User: The target is an acyl carrier protein from Actinomycetes: MEKTAVLAQLKEYLETEVLRDTAIELTDETPLLEWGILTSLMTAQLVGHIRESYGLYVPAEKVVGAHFRNLDSITDLVLELDGDPHARI

The starting antibody Fv, numbered sequentially along each chain, is: VH: EVHLLESGGNLVQPGGSLRLSCAASGFVVKFFDMSWVRQAPGKGLEWVSGVQGNSDDTDYADAVKGRFTITRDNSKNTLYLQMNSLRAEDTAIYYCAKMVQRDIEFNGGSWGQGTLVTVSS VL: DIQMTQSPSSLSASVGDRVTITCQASQDISDELAWYQQKPGKAPELRIYDGSNLDTGVPSRFSGSGSGTDFTFTISSLQPEDIATYYCQQYYTSRVTFGPGTKVDIK

The two are predicted to dock like this:
């Protein structure tokens, strides 16, 4: 699983599902929590998207601001889970 | 960094109209409670109108209801205030504000520098 | 609408003095109360939110306390740069309201 490909896919998901009616283009460092893009509800939807797109289980203890602050941190989490046999569904 | 820039304040006669704009950066206006707040010369702060984050719900102070209309253009990340039937008592600096909100983690309020509206014969 | 009052309307104090400003709401607003500082010719700036939380970068000499209807804003050691008018503001309802302001000057 390539980092740049995962980042681009997550970027497109958020831009399509959350930012559709805006002109905002996300960078890998855009502060998703501070800008209001990821609420608790939208974060849960993103976790569901990760499960369906990558077959990866995101443990509840990893659903925290340090992992979901920006696209870079979310991408790093996906790559970490991809390398963990216990995270595969 | 959050930044708000108001424009459109001008000198206008009573009964006239103005449209104020507030260009925002560093956050997405769609997701936050946004308000117009005014301050008459030498007076305190007076809330004028607001739009709630994640909805189209708007509200107005009684003094401006029916004359002023707040709108949000998400595609431009911009807030507007249409002011019709202006009166002398509407003379004020008008601030655009990202409001402090209940149950939000990054709860910093932010205000623009304001735009002056003068209603005078 | 929720009415907000402040006391005193103005005060003068010396550098280093403890300054206390009070704010009262006409109904219970829980802790949903902000304090703003407005320096002459400038836009208001948030100092305290949720009754007692300092906004990012606010000096520790500023503090807030209270809940319900009675709130207090304190500057533990007044500095020259603290000359301003201070406003409380409730956000318990979507129709926010401000206190009338307290002007703080140096003697």

Expert: All structures and binding effects here are computed predictions, not measurements.

User: What does heavy Gly26Leu/Val28Tyr/Phe106Leu do?

Expert: Heavy Gly26 makes a backbone hydrogen bond to target Trp35, heavy Val28 rests against target Leu19, Trp35 and Ile37, and heavy Phe106 meets target Leu33 and Glu34. The design is predicted to bind far worse than the start, which stays the reference. No reliable pose emerges, so crowding by the larger CDR-H1 side chains is only a possibility.

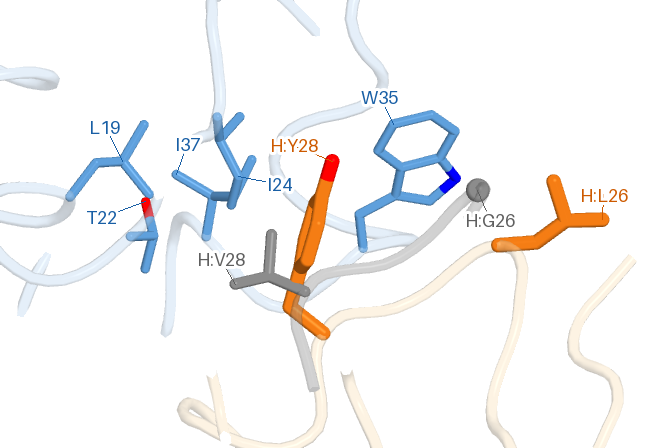
Heavy Gly26Leu/Val28Tyr is shown near target Leu19, Trp35 and Ile37, with old side chains gray, new ones orange and target residues blue. Throughout, dashed lines are the polar contacts of just the one model drawn; the text goes by what most predictions agree on, which may be fewer bonds.

User: What about heavy Asp57Asn/Glu105Trp/Phe106Tyr?

Expert: Heavy Asp57 in CDR-H2 and Glu105 in CDR-H3 have no stable contacts, while heavy Phe106 lies against target Leu33 and Glu34. Predicted affinity rises, and this becomes the reference.

Heavy Trp105 settles among target Leu33, Thr39, Thr43, Val63, Val64, Gly65 and Phe68, hydrogen bonding to Thr43 and the Leu38 backbone. Heavy Asp103 now engages target Thr39 and Ser40, though heavy Gly26 and Val28 lose contacts. Heavy Tyr106 only grazes the target, and Asn57 stays clear. The indole filling a largely nonpolar patch probably matters most, but this design does not isolate it.

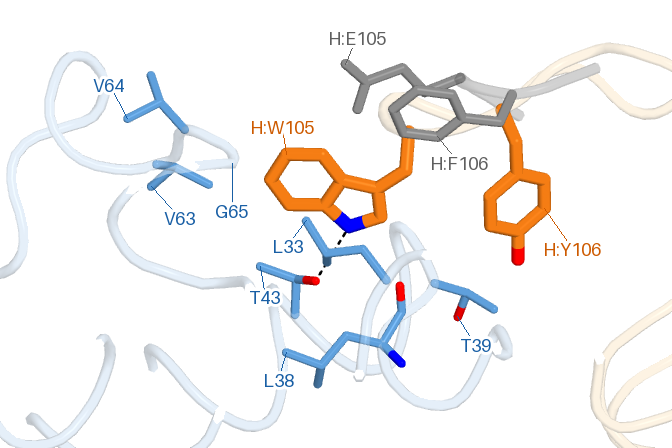
Heavy Glu105Trp/Phe106Tyr appears near target Leu33, Thr43 and Val63, with the old binder overlaid on the new pose.

User: How does heavy Val28Ile/Trp105Glu fare?

Expert: Heavy Val28 touches target Ile24 and Trp35, bonding backbone to backbone with the latter, and heavy Trp105 fills the nonpolar patch. This design ranks lower. Heavy Ile28 adds target Ile37 but lacks the backbone bond, heavy Glu105 finds no steady partner, and heavy Asp103 loses its bonds to target Ser40. A carboxylate probably suits that patch poorly.

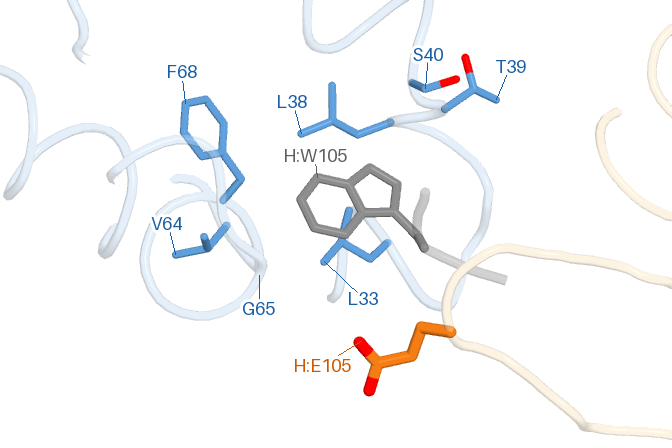
Heavy Trp105Glu is shown with target Leu33, Thr39, Val64 and Phe68.

User: And heavy Tyr106Leu alone?

Expert: Heavy Tyr106 only brushes target Leu33, Gly36, Leu38 and Thr39. The substitution is expected to hurt. Leucine sits against target Leu33 and Glu34, but heavy Asp103 lets go of target Ser40. Tyrosine may therefore help position CDR-H3 despite its light contact.

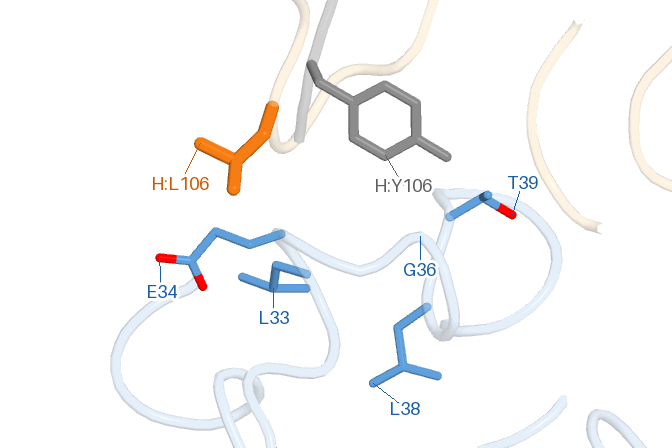
Heavy Tyr106Leu is shown beside target Leu33, Glu34 and Leu38.

User: What happens with heavy Ile104Asp/Trp105Glu?

Expert: Heavy Ile104 touches target Ser40 and bonds to it through the backbone, while heavy Trp105 occupies the patch around target Val64. Predicted affinity falls. Neither acidic replacement holds a contact, and heavy Asp103 again loses its bonds to target Ser40. Charged groups are costly to remove from water, which may keep the loop from settling.

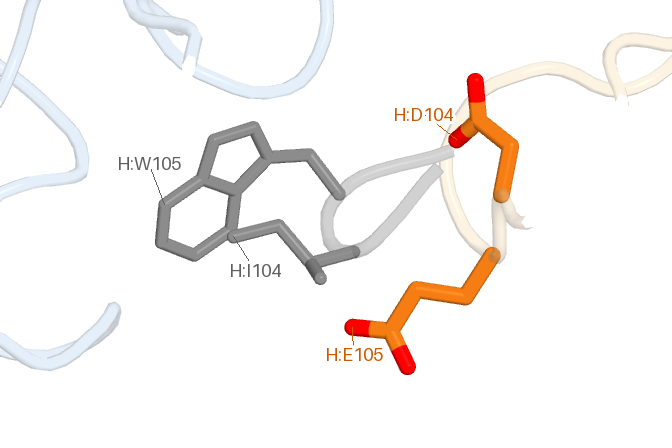
Heavy Ile104Asp/Trp105Glu is shown with the old binder overlaid on the new pose and no target residue close enough to draw.

User: What does heavy Phe32Trp do?

Expert: Heavy Phe32 in CDR-H1 lies against target Trp35 and Gly36. The design is predicted to bind worse. Tryptophan keeps both contacts and adds a hydrogen bond to the target Trp35 backbone, but heavy Val28 loses its own bond there, and heavy Asp103 loses part of its hold. The larger ring may shift the binder enough to outweigh the new bond.

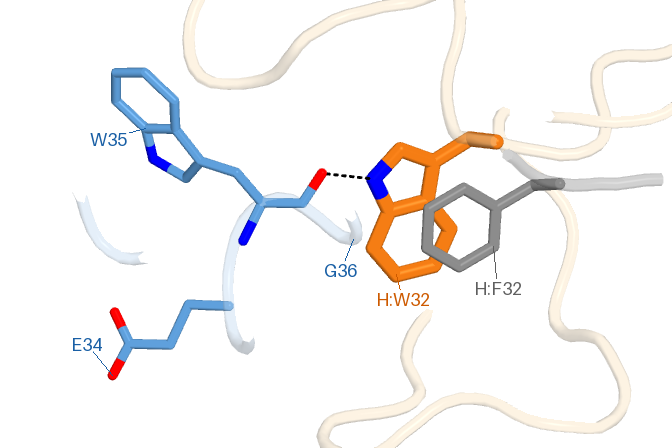
Heavy Phe32Trp is shown with target Glu34, Trp35 and Gly36.

User: And heavy Phe32Tyr/Trp105Ile?

Expert: Heavy Phe32 covers target Trp35 and Gly36, and heavy Trp105 supplies both packing and hydrogen bonds in its patch. Predicted affinity decreases sharply, with no dependable pose to inspect. Isoleucine lacks the indole's breadth and hydrogen bond donor, a plausible cost, though the added hydroxyl at heavy position 32 may contribute.

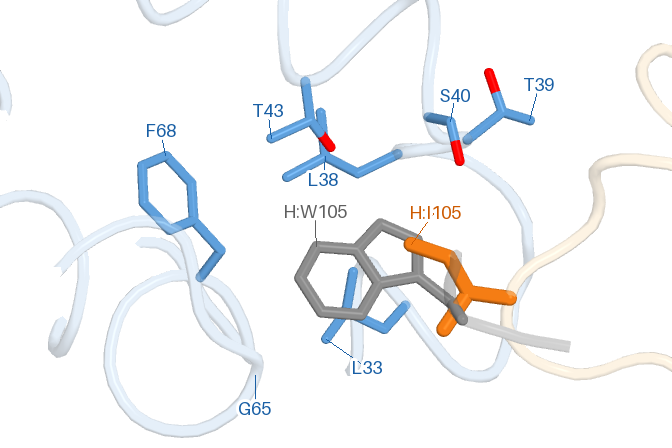
Heavy Trp105Ile is shown with target Leu33, Thr43 and Phe68.

User: How about heavy Gly26Thr/Asp103Asn/Tyr106Lys?

Expert: Heavy Gly26 and Tyr106 skim the target, whereas heavy Asp103 touches target Thr39 and bonds to the Ser40 backbone and side chain. The design ranks far lower, and its placement is uncertain. Removing a negative charge and adding a positive one may unsettle CDR-H3, but losing glycine's flexibility could also matter.

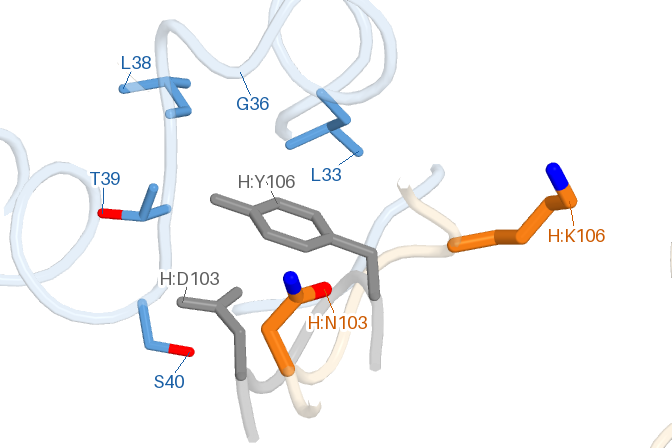
Heavy Asp103Asn/Tyr106Lys is shown near target Leu33, Thr39 and Ser40.

User: What follows from heavy Phe27His/Phe32Ile/Asp103Glu?

Expert: Heavy Phe27 grazes target Glu34 and Trp35, heavy Phe32 meets target Trp35 and Gly36, and heavy Asp103 holds target Thr39 and Ser40. Together the substitutions are expected to hurt. Heavy Glu103 preserves the hydrogen bonds and His27 remains peripheral, but Ile32 loses steady contact. The missing ring at heavy position 32 is a likely contributor.

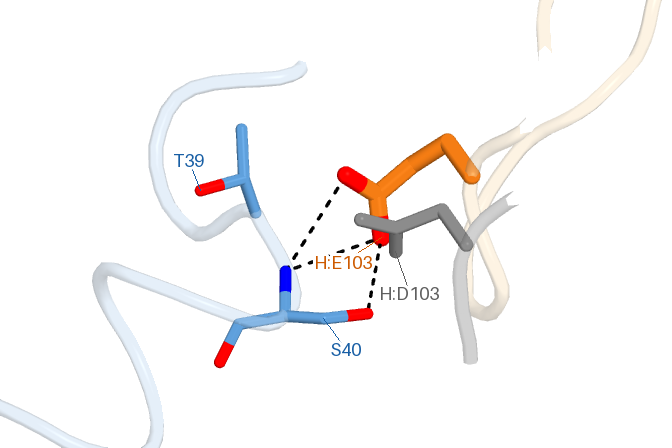
Heavy Asp103Glu is shown beside target Thr39 and Ser40.

User: What about heavy Phe31Leu/Ile104Leu?

Expert: Heavy Phe31 contacts target Val18, Leu19, Gly36 and Ile37, and heavy Ile104 meets target Ser40. Predicted affinity is about unchanged, so the reference stays. Heavy Leu31 keeps target Val18 and Ile37, and heavy Leu104 touches target Ser40 without the backbone bond. New bonds from heavy Lys30 and Ser75 to the target backbone may offset the losses.

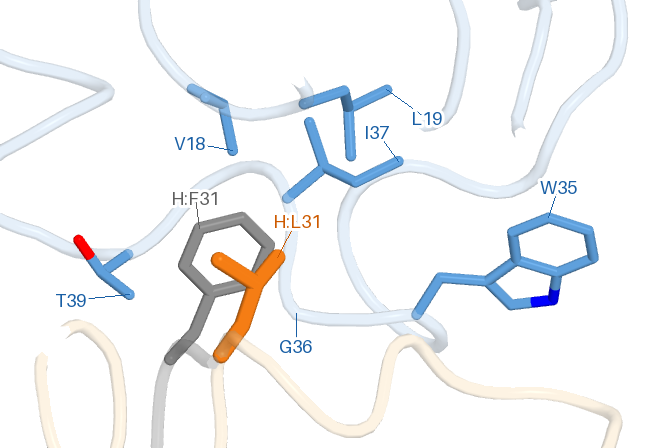
Heavy Phe31Leu is shown with target Val18, Leu19, Gly36 and Ile37.

User: And heavy Phe31Gly/Phe32Met/Asp103Trp?

Expert: The two phenylalanines together cover target Val18, Leu19 and Trp35 through Ile37, while heavy Asp103 bonds to target Ser40. This design ranks lower. Heavy Gly31 has no lasting contact, heavy Met32 reaches only target Gly36, and heavy Trp103 holds target Ser40 only backbone to backbone. Heavy Trp105 also loses target Val63 and Phe68, so the cost is probably spread over both loops.

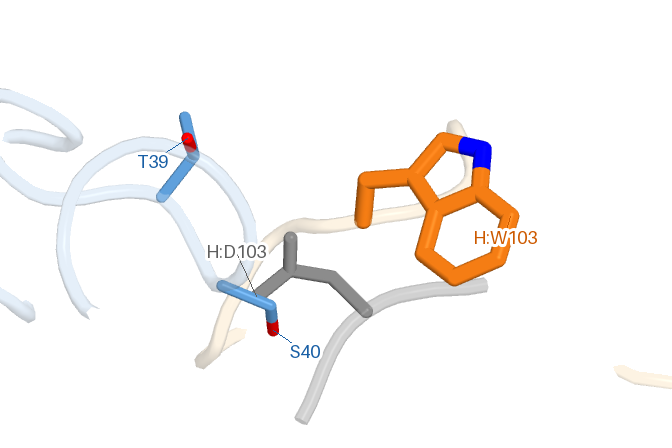
Heavy Asp103Trp is shown beside target Thr39 and Ser40.

User: How does heavy Lys30Tyr/Asn54Ser/Asp103Thr fare?

Expert: Heavy Lys30 forms a salt bridge with target Asp21 and bonds to the target Val18 backbone. Heavy Asn54 brushes target Thr39, and heavy Asp103 holds target Ser40. The design is predicted to bind much worse. Without a trustworthy pose, losing both charged anchors is a plausible but unconfirmed explanation.

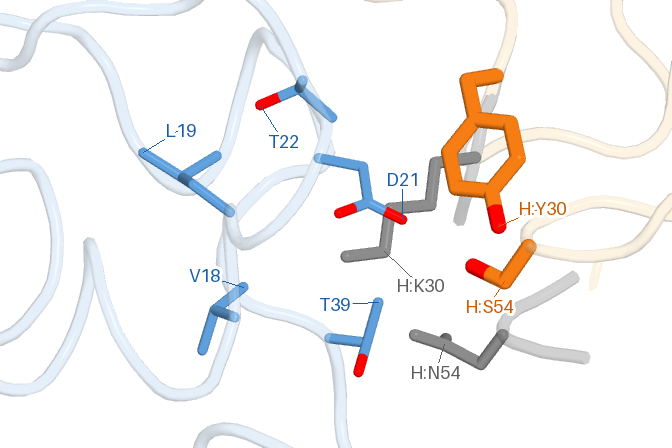
Heavy Lys30Tyr/Asn54Ser is shown with target Val18, Asp21 and Thr39.

User: What does heavy Phe31Gln do?

Expert: Heavy Phe31 lays its ring against target Val18, Leu19, Gly36 and Ile37. Predicted affinity increases greatly, making this the reference. Glutamine touches target Gly36 and hydrogen bonds to the backbone of Gly36 and Ile37. Heavy Val28 also gains target Ile37, and heavy framework Ser75 gains a backbone bond with target Asp21. The amide probably satisfies polar backbone groups that a phenyl ring can only cover.

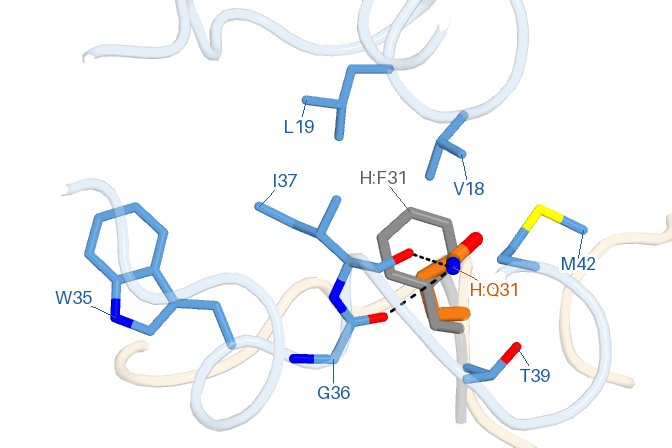
Heavy Phe31Gln is shown with target Val18, Gly36 and Ile37.

User: What about heavy Val28Ile alone?

Expert: Heavy Val28 sits among target Leu19, Ile24 and Ile37, with a backbone bond to target Trp35. Predicted affinity falls. Isoleucine keeps that bond but loses target Leu19, while heavy Lys30 loses its salt bridge and heavy Gln31 its bond to target Gly36. The extra carbon may nudge CDR-H1 out of alignment.

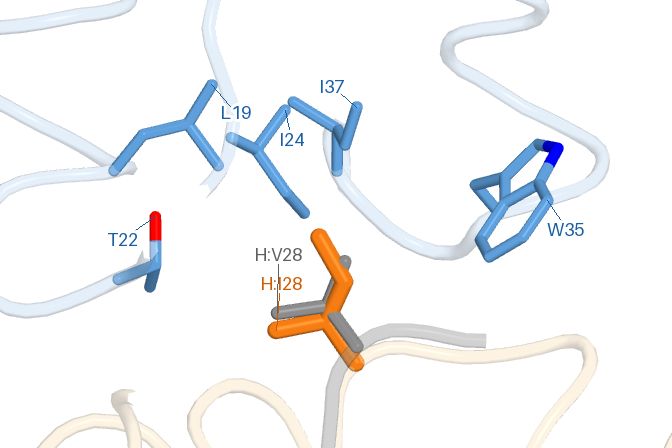
Heavy Val28Ile is shown among target Leu19, Ile24, Trp35 and Ile37.

User: And heavy Asn54Gly with light Glu32Tyr?

Expert: Neither heavy Asn54 in CDR-H2 nor light Glu32 in CDR-L1 steadily contacts the target in the reference. The design ranks higher, and both substitutions carry forward. The new residues make no steady contact either, although heavy Gln31 gains target Val18 and heavy Val28 loses target Ile24. These contacts do not explain the gain or show which substitution supplies it.

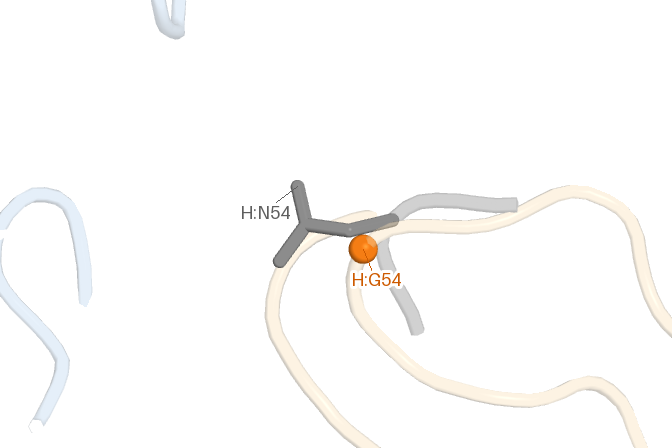
Heavy Asn54Gly is shown with no target residue close enough to draw.

User: What happens with heavy Phe27Leu/Lys30Leu/Asp103Gln?

Expert: Heavy Phe27 rests on target Trp35, heavy Lys30 holds target Val18 and Asp21, and heavy Asp103 engages target Thr39 and Ser40. The combination is expected to hurt badly. Heavy Leu27 scarcely reaches target Trp35, and heavy Leu30 touches target Thr22 instead of its old partners. Heavy Gln103 keeps the hydrogen bonds but loses the packing. The missing salt bridge and looser fit probably both contribute.

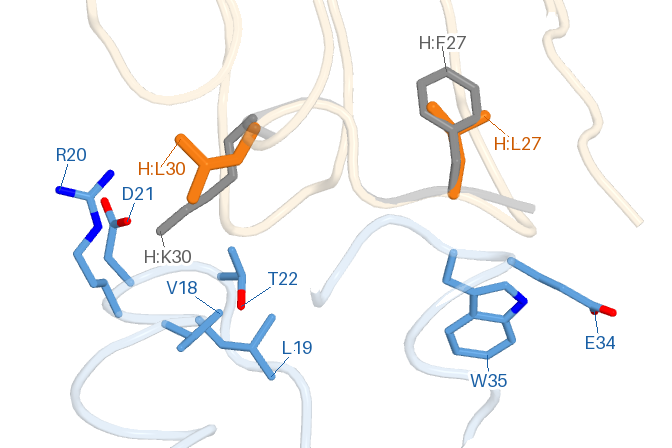
Heavy Phe27Leu/Lys30Leu is shown near target Val18, Asp21, Thr22 and Trp35.

User: How about heavy Ser55Thr?

Expert: Heavy Ser55 in CDR-H2 has no stable target contact. Predicted affinity decreases. Threonine has none either, but contacts shift elsewhere: heavy Gln31 loses its bond to target Ile37, and heavy Asp103 leaves target Thr39. An indirect effect of the branched side chain is possible, though the cause is unclear.

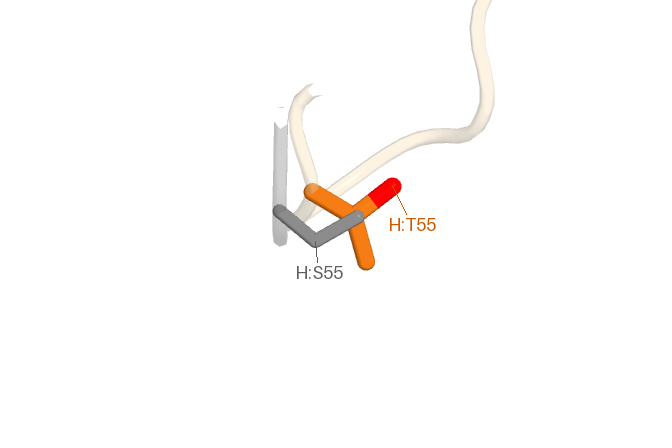
Heavy Ser55Thr is shown with no target residue close enough to draw.

User: Which design ranks highest overall?

Expert: It carries heavy Phe31Gln/Asn54Gly/Asp57Asn/Glu105Trp/Phe106Tyr and light Glu32Tyr. It is predicted to bind far better than the start, with a confidently modeled interface.

Its sequence is: VH: EVHLLESGGNLVQPGGSLRLSCAASGFVVKQFDMSWVRQAPGKGLEWVSGVQGGSDNTDYADAVKGRFTITRDNSKNTLYLQMNSLRAEDTAIYYCAKMVQRDIWYNGGSWGQGTLVTVSS VL: DIQMTQSPSSLSASVGDRVTITCQASQDISDYLAWYQQKPGKAPELRIYDGSNLDTGVPSRFSGSGSGTDFTFTISSLQPEDIATYYCQQYYTSRVTFGPGTKVDIK

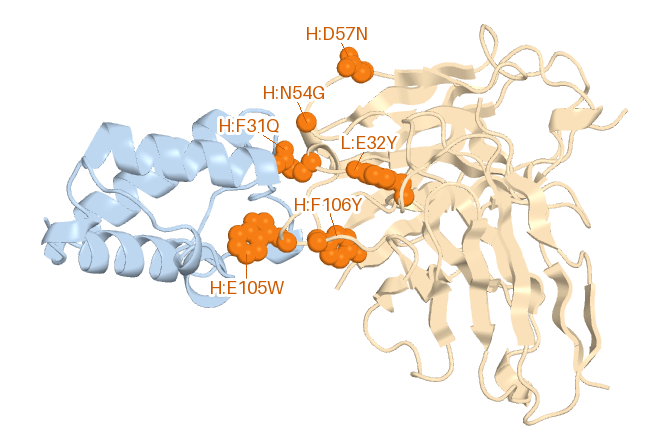
The whole final complex shows the target in pale blue and the binder in pale orange, with side chains that differ from the start as orange spheres.

User: What does this target want from a binder?

Expert: The predictions favor an interface carried by two heavy chain loops. In CDR-H3, they favor the broad indole of Trp105, set against target Leu33, Val63, Val64 and Phe68 and bonded to Thr43. Beside it, heavy Asp103 and Ile104 hold target Ser40, and tyrosine is preferred over leucine at heavy position 106.

In CDR-H1, they favor compact Val28 by target Leu19 and Ile37, positive Lys30 opposite target Asp21, the Gln31 amide along the target Gly36 and Ile37 backbone, and phenyl rings at heavy positions 27 and 32 against target Trp35. Heavy framework Asn74 and Ser75 add hydrogen bonds to target Asp21.

They disfavor extra bulk at heavy positions 28, 32 and 55. Designs that replace heavy Lys30, Asp103 or Trp105 also rank lower, though always with other substitutions present. A new contact is best judged alongside the hydrogen bonds it may cost elsewhere.